# Fitting an antibody to the surface of MraZ

How does an antibody hold a surface that mixes oily side chains with charges of both signs? Covering nonpolar groups is usually favorable, but burying a charge costs energy unless a partner replaces the lost water. This is the problem posed by our site on the transcriptional regulator MraZ from Caldicellulosiruptor saccharolyticus. Every structure and binding effect described here is computed, not measured.

The target sequence: MLIGEYKHVVDNKGRVTLPSKFREELGEKFILTKGLDNCLFGYSLKEWAVLEEKLKKLPLTSKDARAFLRFFFAGACECEVDKQGRILIPQNLREYANLQKEVFIIGVMTRIEIWSEENWQREMADESLSVEKIAQKMEELGI

The starting antibody Fv: VH: EVQLVESGGGLVQPGGSLRLSCAASGYTSLVAVINWVRQAPGKGLEWMGWIKVFDGRTIYADSVKGRFTFSLDTSKSTAYLQMNSLRAEDTAVYYCAREVNPHVLYYWGQGTLVTVSS VL: DIQMTQSPSSLSASVGDRVTITCKASQNINSMLAWYQQKPGKAPKALIYSADTLHSGVPYRFSGSGSGTDFTLTISSLQPEDFATYYCQQSYRKKLTFGQGTKVEIK

Predicted starting complex, target first:
Amino acid sequence: MLIGEYKHVVDNKGRVTLPSKFREELGEKFILTKGLDNCLFGYSLKEWAVLEEKLKKLPLTSKDARAFLRFFFAGACECEVDKQGRILIPQNLREYANLQKEVFIIGVMTRIEIWSEENWQREMADESLSVEKIAQKMEELGI
Amino acid sequence: EVQLVESGGGLVQPGGSLRLSCAASGYTSLVAVINWVRQAPGKGLEWMGWIKVFDGRTIYADSVKGRFTFSLDTSKSTAYLQMNSLRAEDTAVYYCAREVNPHVLYYWGQGTLVTVSS
Amino acid sequence: DIQMTQSPSSLSASVGDRVTITCKASQNINSMLAWYQQKPGKAPKALIYSADTLHSGVPYRFSGSGSGTDFTLTISSLQPEDFATYYCQQSYRKKLTFGQGTKVEIK
Repeated sequence: MLIGEYKHVVDNKGRVTLPSKFREELGEKFILTKGLDNCLFGYSLKEWAVLEEKLKKLPLTSKDARAFLRFFFAGACECEVDKQGRILIPQNLREYANLQKEVFIIGVMTRIEIWSEENWQREMADESLSVEKIAQKMEELGI
Repeated sequence: EVQLVESGGGLVQPGGSLRLSCAASGYTSLVAVINWVRQAPGKGLEWMGWIKVFDGRTIYADSVKGRFTFSLDTSKSTAYLQMNSLRAEDTAVYYCAREVNPHVLYYWGQGTLVTVSS
Repeated sequence: DIQMTQSPSSLSASVGDRVTITCKASQNINSMLAWYQQKPGKAPKALIYSADTLHSGVPYRFSGSGSGTDFTLTISSLQPEDFATYYCQQSYRKKLTFGQGTKVEIK
């Protein structure tokens, strides 16, 4: 299970160190792709295989399903964790998530998320995340 | 463990056609990017192009564009290289390779020899 | 297309020698360079990506350096299993290109 929030720095080559706990859970190779809120999602190969099977079931007759699959898969890549625990984030993904220097890497159960400092601060300050709104969303999901 | 196995090489006459296969085993994914690389006897490596498994998008080297076609059968985890109008200079060992990190060829098959000779 | 030029085309060395191979790109590729080792009759093996980063399982005697247009592969103490041909490859553009290769032979 991926849990926690860590602040790291992307170097001038686009590399960032993964927290040691996240390296253990993700393995030596994992999948990196675009997230939904101008952040990145990272999945272990095992978790990615589960997600792929679910996404293969989407109806290709749906324009929305095709658009989402194109968004999610076209930018996805397999990444390697180097001997120093760093990953190379491709330029197209750095541009999508506005990753320049300081980033936040967070664990969200089955995935990691990589956020620019600016986008993470904006996300955490979002007033639409009120207690009442979170409770309503949880009720809709049956939690 | 990811493994790639090329097959379908052999002797073919000039002007002939041949289809090579690249069968993948171990971890397979729609994220994969399969490259084709050839090596003429005693020569260096020549990149021929790649295909993305997710959507079948291709890029070809100028040297093979129009004569060679990449394709996929995702149900068999196999990439194909269709070679048409073969020439003597197409004689080479043909490799498939899968990317880890964009445009970096980490997994390689053993290669399959194509000989174009009258 | 980006041309990759390796020097030397071949060299002879003894076990224990420090070996240096250079690769020059025809234009700036930042640090987006890979190195491969190929033994006779075998597929290439990936050694280094991003100019200086070793792939998993690659011995520390291999190192890479450089950025822009000039890159170097160094073998700090040549071993018997290191006699092979080495290729650089730019990973900067969608159309990949290899250097012509450098053969490292036993003296």

Binder residues are marked VH or VL and numbered sequentially along each chain. Unmarked residues belong to MraZ.

## 1. VH Arg57→Tyr

Does the VH Arg57→Tyr variant outperform the starting design? Yes, it is predicted to bind better.

Neither side chain at this CDR-H2 position touches MraZ consistently, and nearby VH Phe54 loses its contact with Arg70. The contacts leave the gain unexplained, but the mutation is kept.

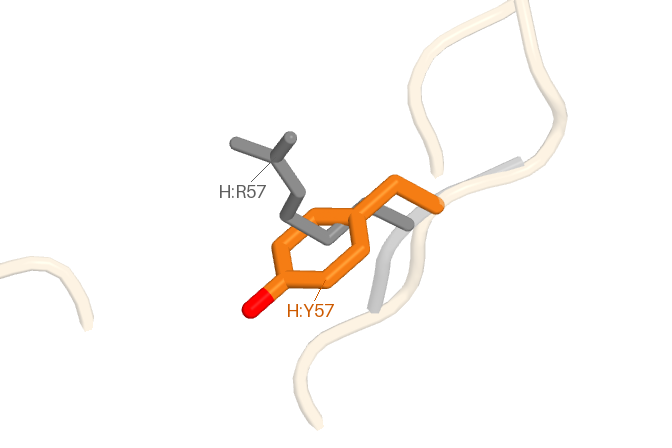
VH Arg57→Tyr, old side chain in gray and new in orange, with no target residue (blue in other close-ups) near enough to draw. Throughout, dashed lines are the polar contacts of just the one model drawn; only those that persist from model to model count as bonds in the text.

## 2. CDR-L2 and CDR-L3

What's the verdict on VL Ser50→Gly, VL Ser56→Arg and VL Lys95→Arg? Favorable: predicted binding is stronger.

VL Arg56 keeps serine's backbone hydrogen bond to Glu80, adds a salt bridge with Glu28, and hydrogen-bonds to the backbone of Val81 and Asp82. VL Gly50 gives up a backbone bond to Lys13, while VL position 95 stays out of contact. A long, positive side chain suits this acidic patch and plausibly helps, though its effect is not isolated. All three mutations carry forward.

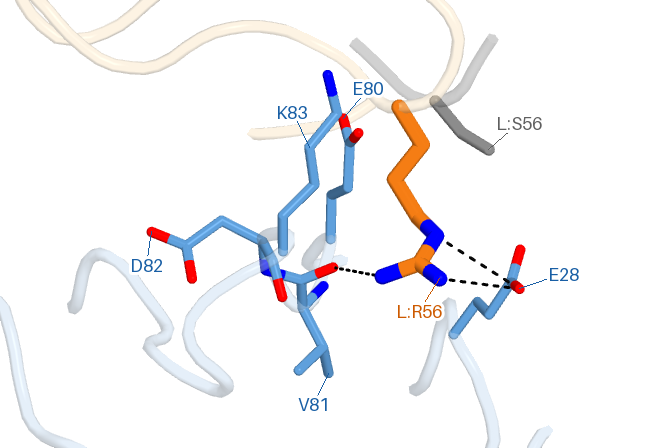
VL Ser56→Arg beside target Glu28, Glu80, Val81 and Asp82.

## 3. VH Tyr106→Arg

Would VH Tyr106→Arg make binding worse or better? Far worse, the prediction says.

In CDR-H3, the tyrosine rests against Lys29. Arginine instead pairs with Glu80, which loses its contact with VL Tyr49. The new salt bridge apparently cannot repay the disturbed packing, so tyrosine stays.

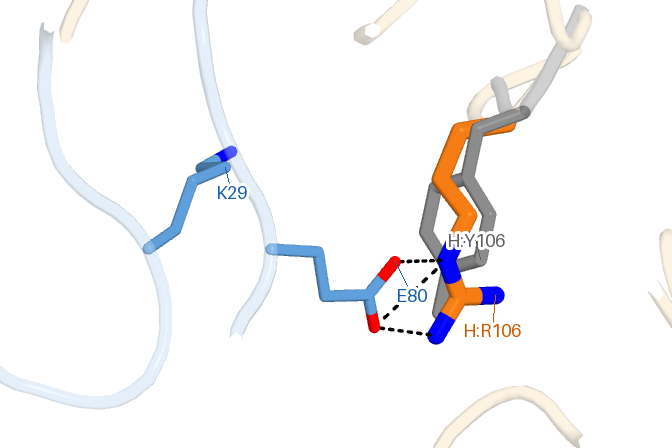
VH Tyr106→Arg with target Lys29 and Glu80.

## 4. Three loops and the VL framework

Do VH Leu30→Ala, VH Arg98→Asn, VL Tyr49→Phe and VL Thr53→Asp bring stronger binding? No, modelled binding weakens sharply, and the variant is dropped.

VH Ala30 still touches Phe73 but no longer packs against Glu52 or Lys56, and VH Asn98 loses the salt bridge to Glu78. VL Phe49 trades Glu80 for Asp82. VL Asp53 gains salt bridges with Lys13, Arg15 and Arg86, yet sets a negative charge beside Asp82, where threonine is neutral. Lost contacts and repulsion may both contribute.

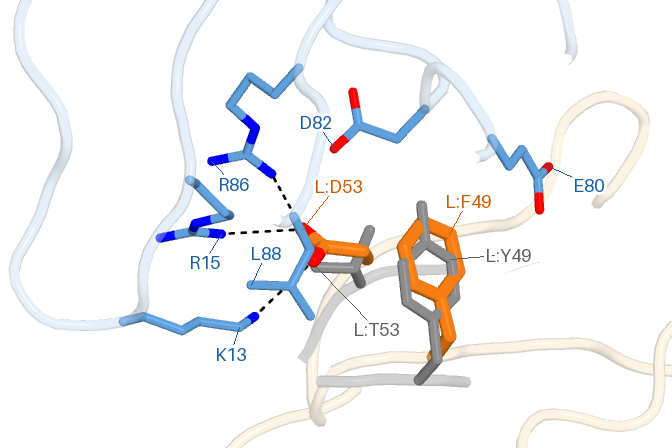
VL Thr53→Asp and VL Tyr49→Phe among target Lys13, Arg15, Glu80, Asp82, Arg86 and Leu88.

## 5. VH Leu30→Gly

Would VH Leu30→Gly alone disrupt binding? Yes, binding is predicted to suffer.

Glycine preserves this CDR-H1 position's backbone hydrogen bond to Glu52 but has no side chain to lay against Glu52, Lys56 and Phe73. VH Tyr27 also slips off Leu45. Leucine, which stays, probably supplies useful nonpolar contact and may steady the loop.

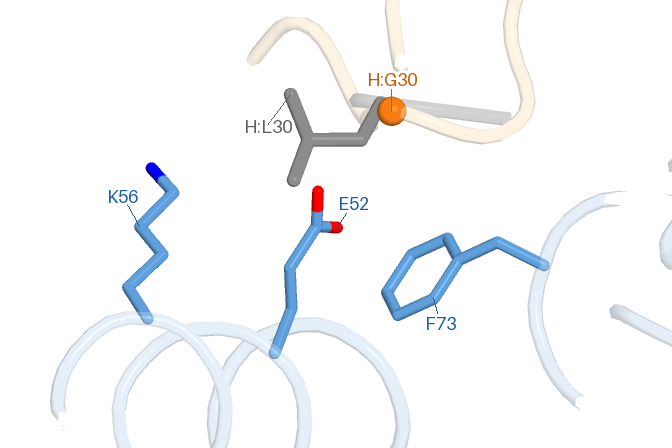
VH Leu30→Gly facing target Glu52, Lys56 and Phe73.

## 6. CDR-H1, CDR-H3 and CDR-L1

True or false: with VH Leu30→Gly, VH Pro102→Gln and VL Met32→Asn, the antibody falls behind the best design so far? False; predicted binding is about the same.

VH Gly30 sheds the same side-chain packing as before. VH Gln102 gives up proline's contact with Cys77, stays against Pro90 and gains a hydrogen bond to Asn92, while VH Asn101 adds one to Glu80. VL position 32 has no lasting contact either way. The added mutations seem to offset the glycine, perhaps through these bonds, but the variant is not adopted.

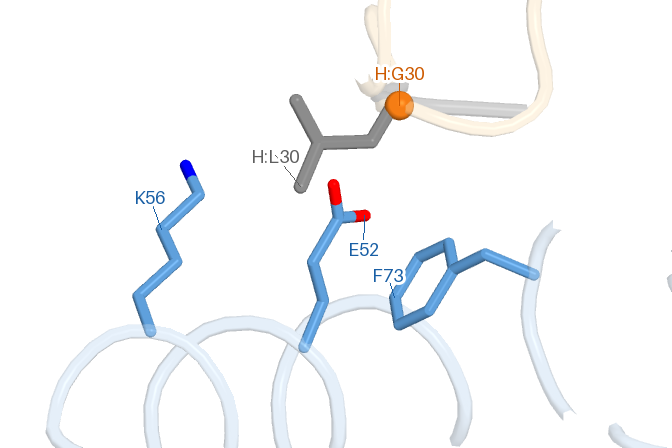
The VH Leu30→Gly site in this variant, with target Glu52, Lys56 and Phe73.

## 7. CDR-H1, CDR-H3 and CDR-L3

Does a variant with VH Leu30→Gly, VH Tyr106→Gly and VL Tyr92→Asp outperform the best design so far? No, its computed binding is far poorer, and it is set aside.

No reliable bound arrangement emerges, so the new contacts are unknown. The mutations remove the leucine lying against Phe73 and the VH tyrosine against Lys29, whereas VL Tyr92 only grazes Gln91. Stripping both VH side chains is the likelier cause.

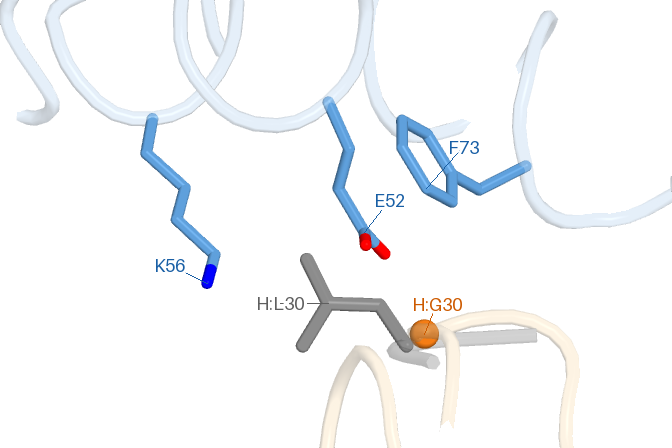
VH Leu30→Gly shown with target Glu52, Lys56 and Phe73.

## 8. CDR-H2, CDR-H3 and CDR-L3

What's the verdict on VH Phe54→Val, VH Glu99→Leu and VL Tyr92→Pro? Unfavorable: much weaker predicted binding.

VH Phe54 spans Leu69 and Phe73 on a target helix, but valine reaches only Phe73. The other mutations erase faint contacts with Glu78 and Gln91. CDR-H3 also rearranges its contacts, costing VH Asn101 its bond to the Glu80 backbone. Either the lost ring or the altered loop could matter, and nothing is kept.

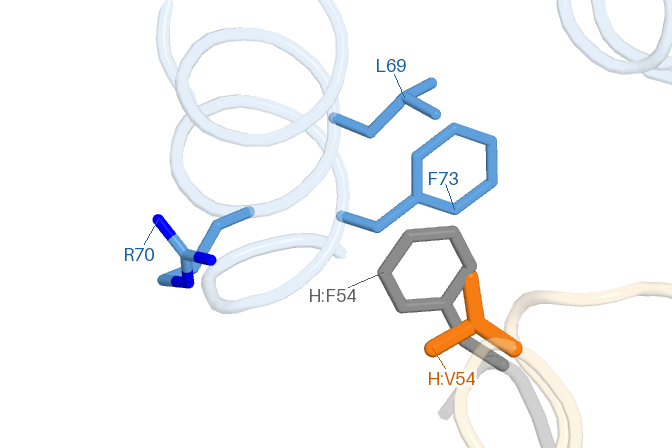
VH Phe54→Val near target Leu69, Arg70 and Phe73.

## 9. Two loops in each chain

Would VH Phe54→Leu, VH Val100→Thr, VL Ser31→Asn and VL Arg56→Ser make binding worse or better? Far worse, as computed, so all four are discarded.

The complex is too uncertain for its contacts to be read. Serine cannot reproduce the salt bridge from VL Arg56 to Glu28. The other mutations alter side chains that meet Leu69 and Phe73 (VH Phe54), Lys29, Glu78 and Glu80 (VH Val100), and Lys13 (VL Ser31). No single cause can be assigned.

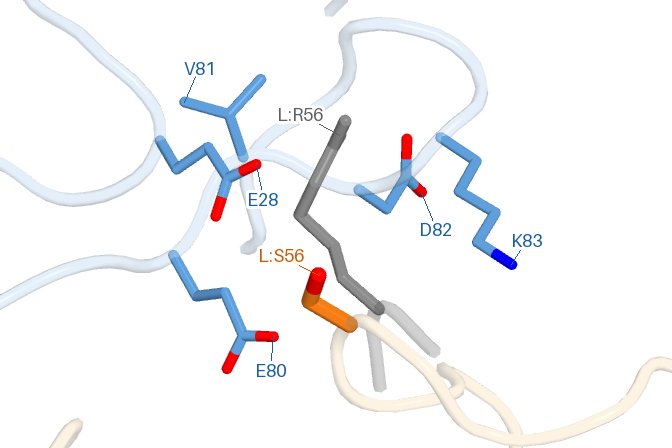
VL Arg56→Ser with target Glu28 and Glu80 through Lys83.

## 10. CDR-H1 and CDR-H3

Do VH Tyr27→Trp, VH Leu30→Ser, VH Val100→Ile and VH Tyr106→Glu strengthen binding? No, predicted binding falls steeply, and none is retained.

Again, the antibody cannot be placed with confidence. The original residues cover Leu45, Phe73 and the strand surface around Lys29 and Glu78. Serine removes leucine's nonpolar bulk, and glutamate might be repelled by Glu80, though both explanations are conjecture.

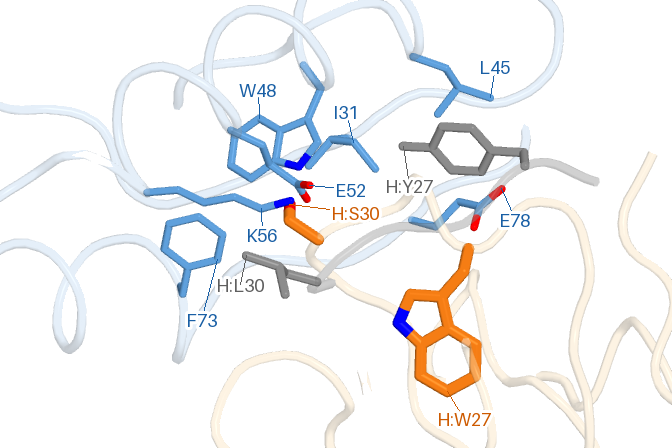
VH Leu30→Ser and VH Tyr27→Trp, laid onto the earlier design's pose near target Leu45, Trp48, Glu52 and Phe73.

## 11. CDR-H2 and CDR-L2

Would VH Phe54→Met, VL Gly50→Thr and VL Asp52→Ser disrupt binding? Yes, severely in the prediction, and the variant is dropped.

VH Met54 meets Leu36 and Phe71 instead of Leu69 and Phe73, suggesting a shifted fit. VL Thr50 loses a slight contact with Leu88, and neutral VL Ser52 forfeits the salt bridges to Lys13 and Arg15. VL Ser31 also leaves Lys13. Releasing this basic patch probably accounts for part of the loss.

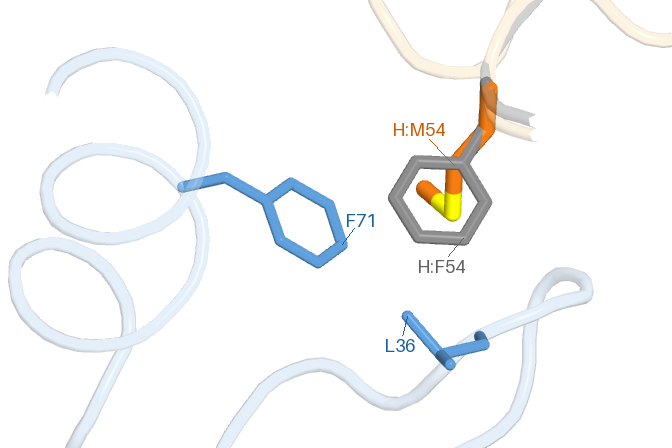
VH Phe54→Met with target Leu36 and Phe71, the old binder laid onto the new pose.

## 12. Four mutations across three loops

True or false: with VH Gly56→Ser, VH Val100→Leu, VH Pro102→Gln and VL Tyr92→Asp, the antibody binds less well? False; it is predicted to bind better.

VH Leu100 keeps valine's contacts with Lys29, Glu78 and Glu80 and extends to Cys79. VH Gln102 again trades Cys77 for a hydrogen bond to Asn92, and VH Asn101 again adds a bond to Glu80. VH Ser56 stays off the target, and VL Asp92, like tyrosine, only brushes Gln91.

The longer CDR-H3 side chains are plausible contributors, even though VH Tyr106 leaves Lys29. All four mutations enter the best design so far.

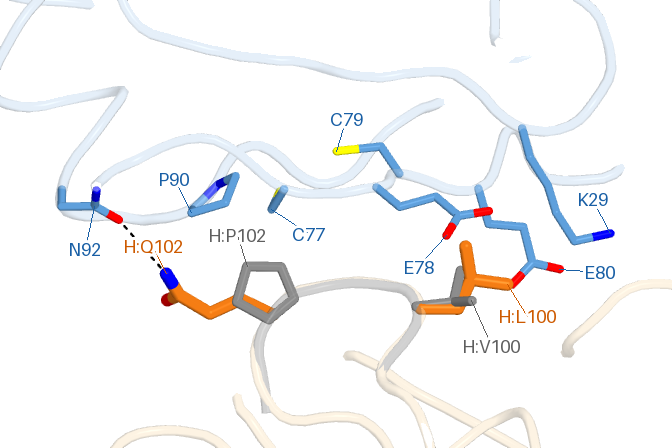
VH Val100→Leu and VH Pro102→Gln with target Lys29, Cys77 through Glu80, Pro90 and Asn92.

## 13. Three VH mutations

Does a variant with VH Tyr27→Leu, VH Ser29→Asn and VH Glu99→His outperform that design? No, it is expected to bind less well and is not kept.

VH Leu27 loses tyrosine's contact with Leu45. VH Asn29 merely skims Trp48 and Glu52, where serine's small hydroxyl forms hydrogen bonds. VH position 99 remains at the fringe of Glu78, but VH Gln102 loses its bond to Asn92. The cost may be shared between the two loops.

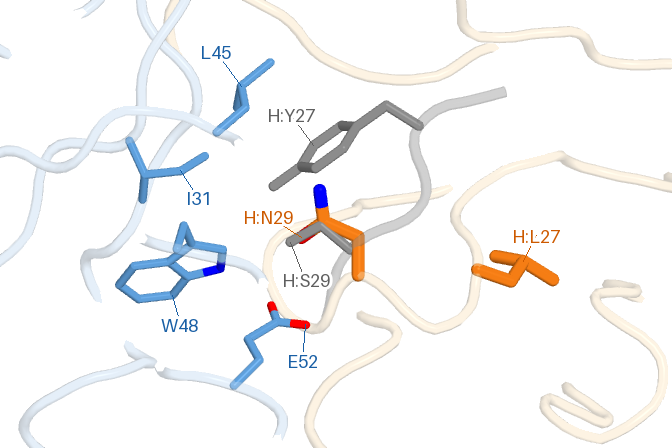
VH Ser29→Asn and VH Tyr27→Leu beside target Ile31, Leu45, Trp48 and Glu52.

## 14. Three VH mutations and one in VL

What's the verdict on VH Tyr27→Trp, VH Ser29→Thr, VH Tyr107→Ile and VL Ser31→Leu? Unfavorable: modelled binding is weaker, so the design stays unchanged.

VH Thr29 retains a hydroxyl and the bonds to Trp48 and Glu52, and VL Leu31 still meets Lys13. However, VH Trp27 loses Leu45, and VH Ile107 loses light contacts with Lys29 and Glu78. Preserving hydrogen bonds seems insufficient when the surrounding fit deteriorates.

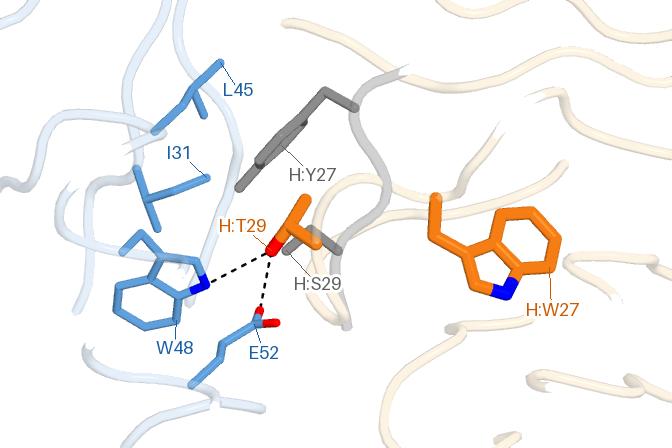
VH Ser29→Thr and VH Tyr27→Trp beside target Ile31, Leu45, Trp48 and Glu52.

## 15. Within CDR-H3

Would VH Arg98→Lys, VH Leu100→Trp and VH Tyr107→Lys make binding worse or better? Far worse, by prediction, and none carries forward.

VH Lys98 maintains the salt bridge to Glu78, and VH Trp100 keeps leucine's contacts except Glu80. VH Lys107 loses tyrosine's glancing contacts, and VH Tyr27 leaves Leu45. Tryptophan's bulk or a new positive charge near Lys29 might interfere, but these modest changes do not fully explain so large a drop.

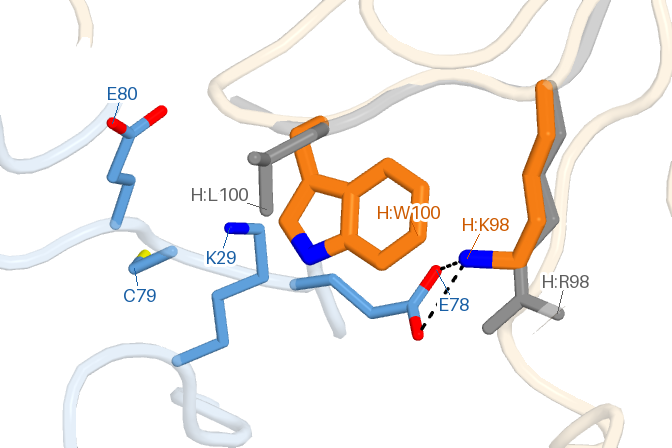
VH Leu100→Trp and VH Arg98→Lys with target Lys29, Glu78, Cys79 and Glu80.

## 16. CDR-H3, CDR-L1 and CDR-L2

Do VH Leu100→Ile, VL Ser31→Leu and VL Arg56→Gly bring stronger binding? No, computed binding weakens, and the variant is set aside.

Isoleucine branches closer to the backbone than leucine and here misses Lys29 and Cys79. VL Gly56 retains only the backbone bond to Glu80, surrendering Glu28, Val81 and Asp82. Since VL Leu31 still touches Lys13, the other two mutations are the likelier causes.

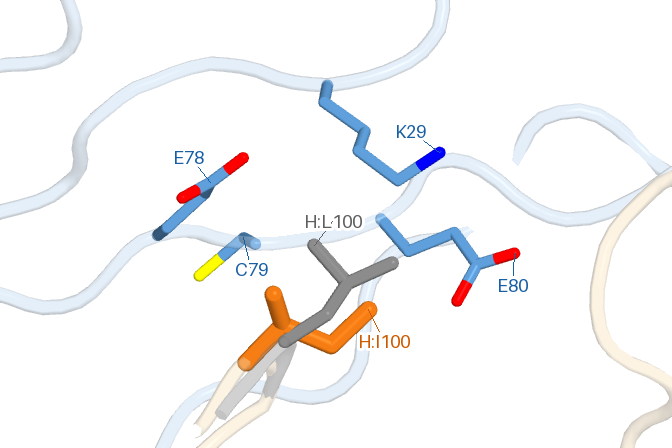
VH Leu100→Ile with target Lys29, Glu78, Cys79 and Glu80.

## What MraZ asks of a binder

The best design overall is variant 12, predicted to bind far better than the start, with a confidently modelled interface. It carries VH Gly56→Ser, VH Arg57→Tyr, VH Val100→Leu, VH Pro102→Gln, VL Ser50→Gly, VL Ser56→Arg, VL Tyr92→Asp and VL Lys95→Arg.

Its sequence: VH: EVQLVESGGGLVQPGGSLRLSCAASGYTSLVAVINWVRQAPGKGLEWMGWIKVFDSYTIYADSVKGRFTFSLDTSKSTAYLQMNSLRAEDTAVYYCARELNQHVLYYWGQGTLVTVSS VL: DIQMTQSPSSLSASVGDRVTITCKASQNINSMLAWYQQKPGKAPKALIYGADTLHRGVPYRFSGSGSGTDFTLTISSLQPEDFATYYCQQSDRKRLTFGQGTKVEIK

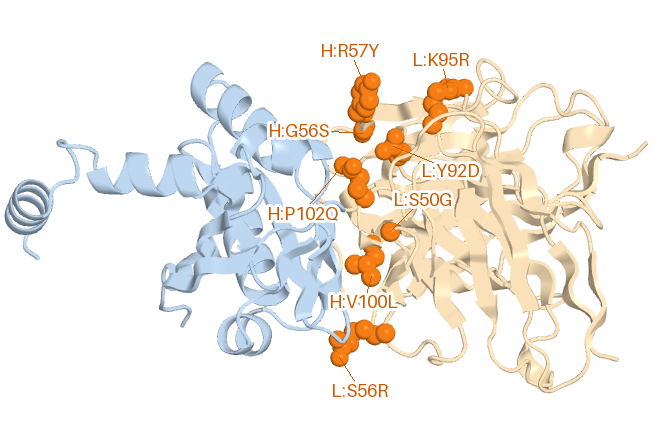
The final complex, with MraZ pale blue, the antibody pale orange and side chains that differ from the start as orange spheres.

Against the target's helices, the predictions favor well-fitted aromatic and nonpolar side chains: VH Tyr27 on Leu45, and VH Leu30 and VH Phe54 around Phe73. Of these, only the leucine is tested alone. A small hydroxyl at VH position 29 suits Trp48 and Glu52.

Along the strand from Cys77 to Asp82, they favor a positive VH Arg98, a medium-sized VH Leu100 and the backbone pairing of VH Asn101, with polar VH Gln102 reaching Asn92 nearby. In CDR-L2 they favor complementary charges, VL Arg56 for Glu28 and VL Asp52 for Lys13 and Arg15. These preferences rest on modelled contacts and combined mutations.

The predictions disfavor trimming the nonpolar anchors, removing those charge partners or replacing VH Tyr106 with the residues tried. They also warn against adding a salt bridge at the expense of existing packing.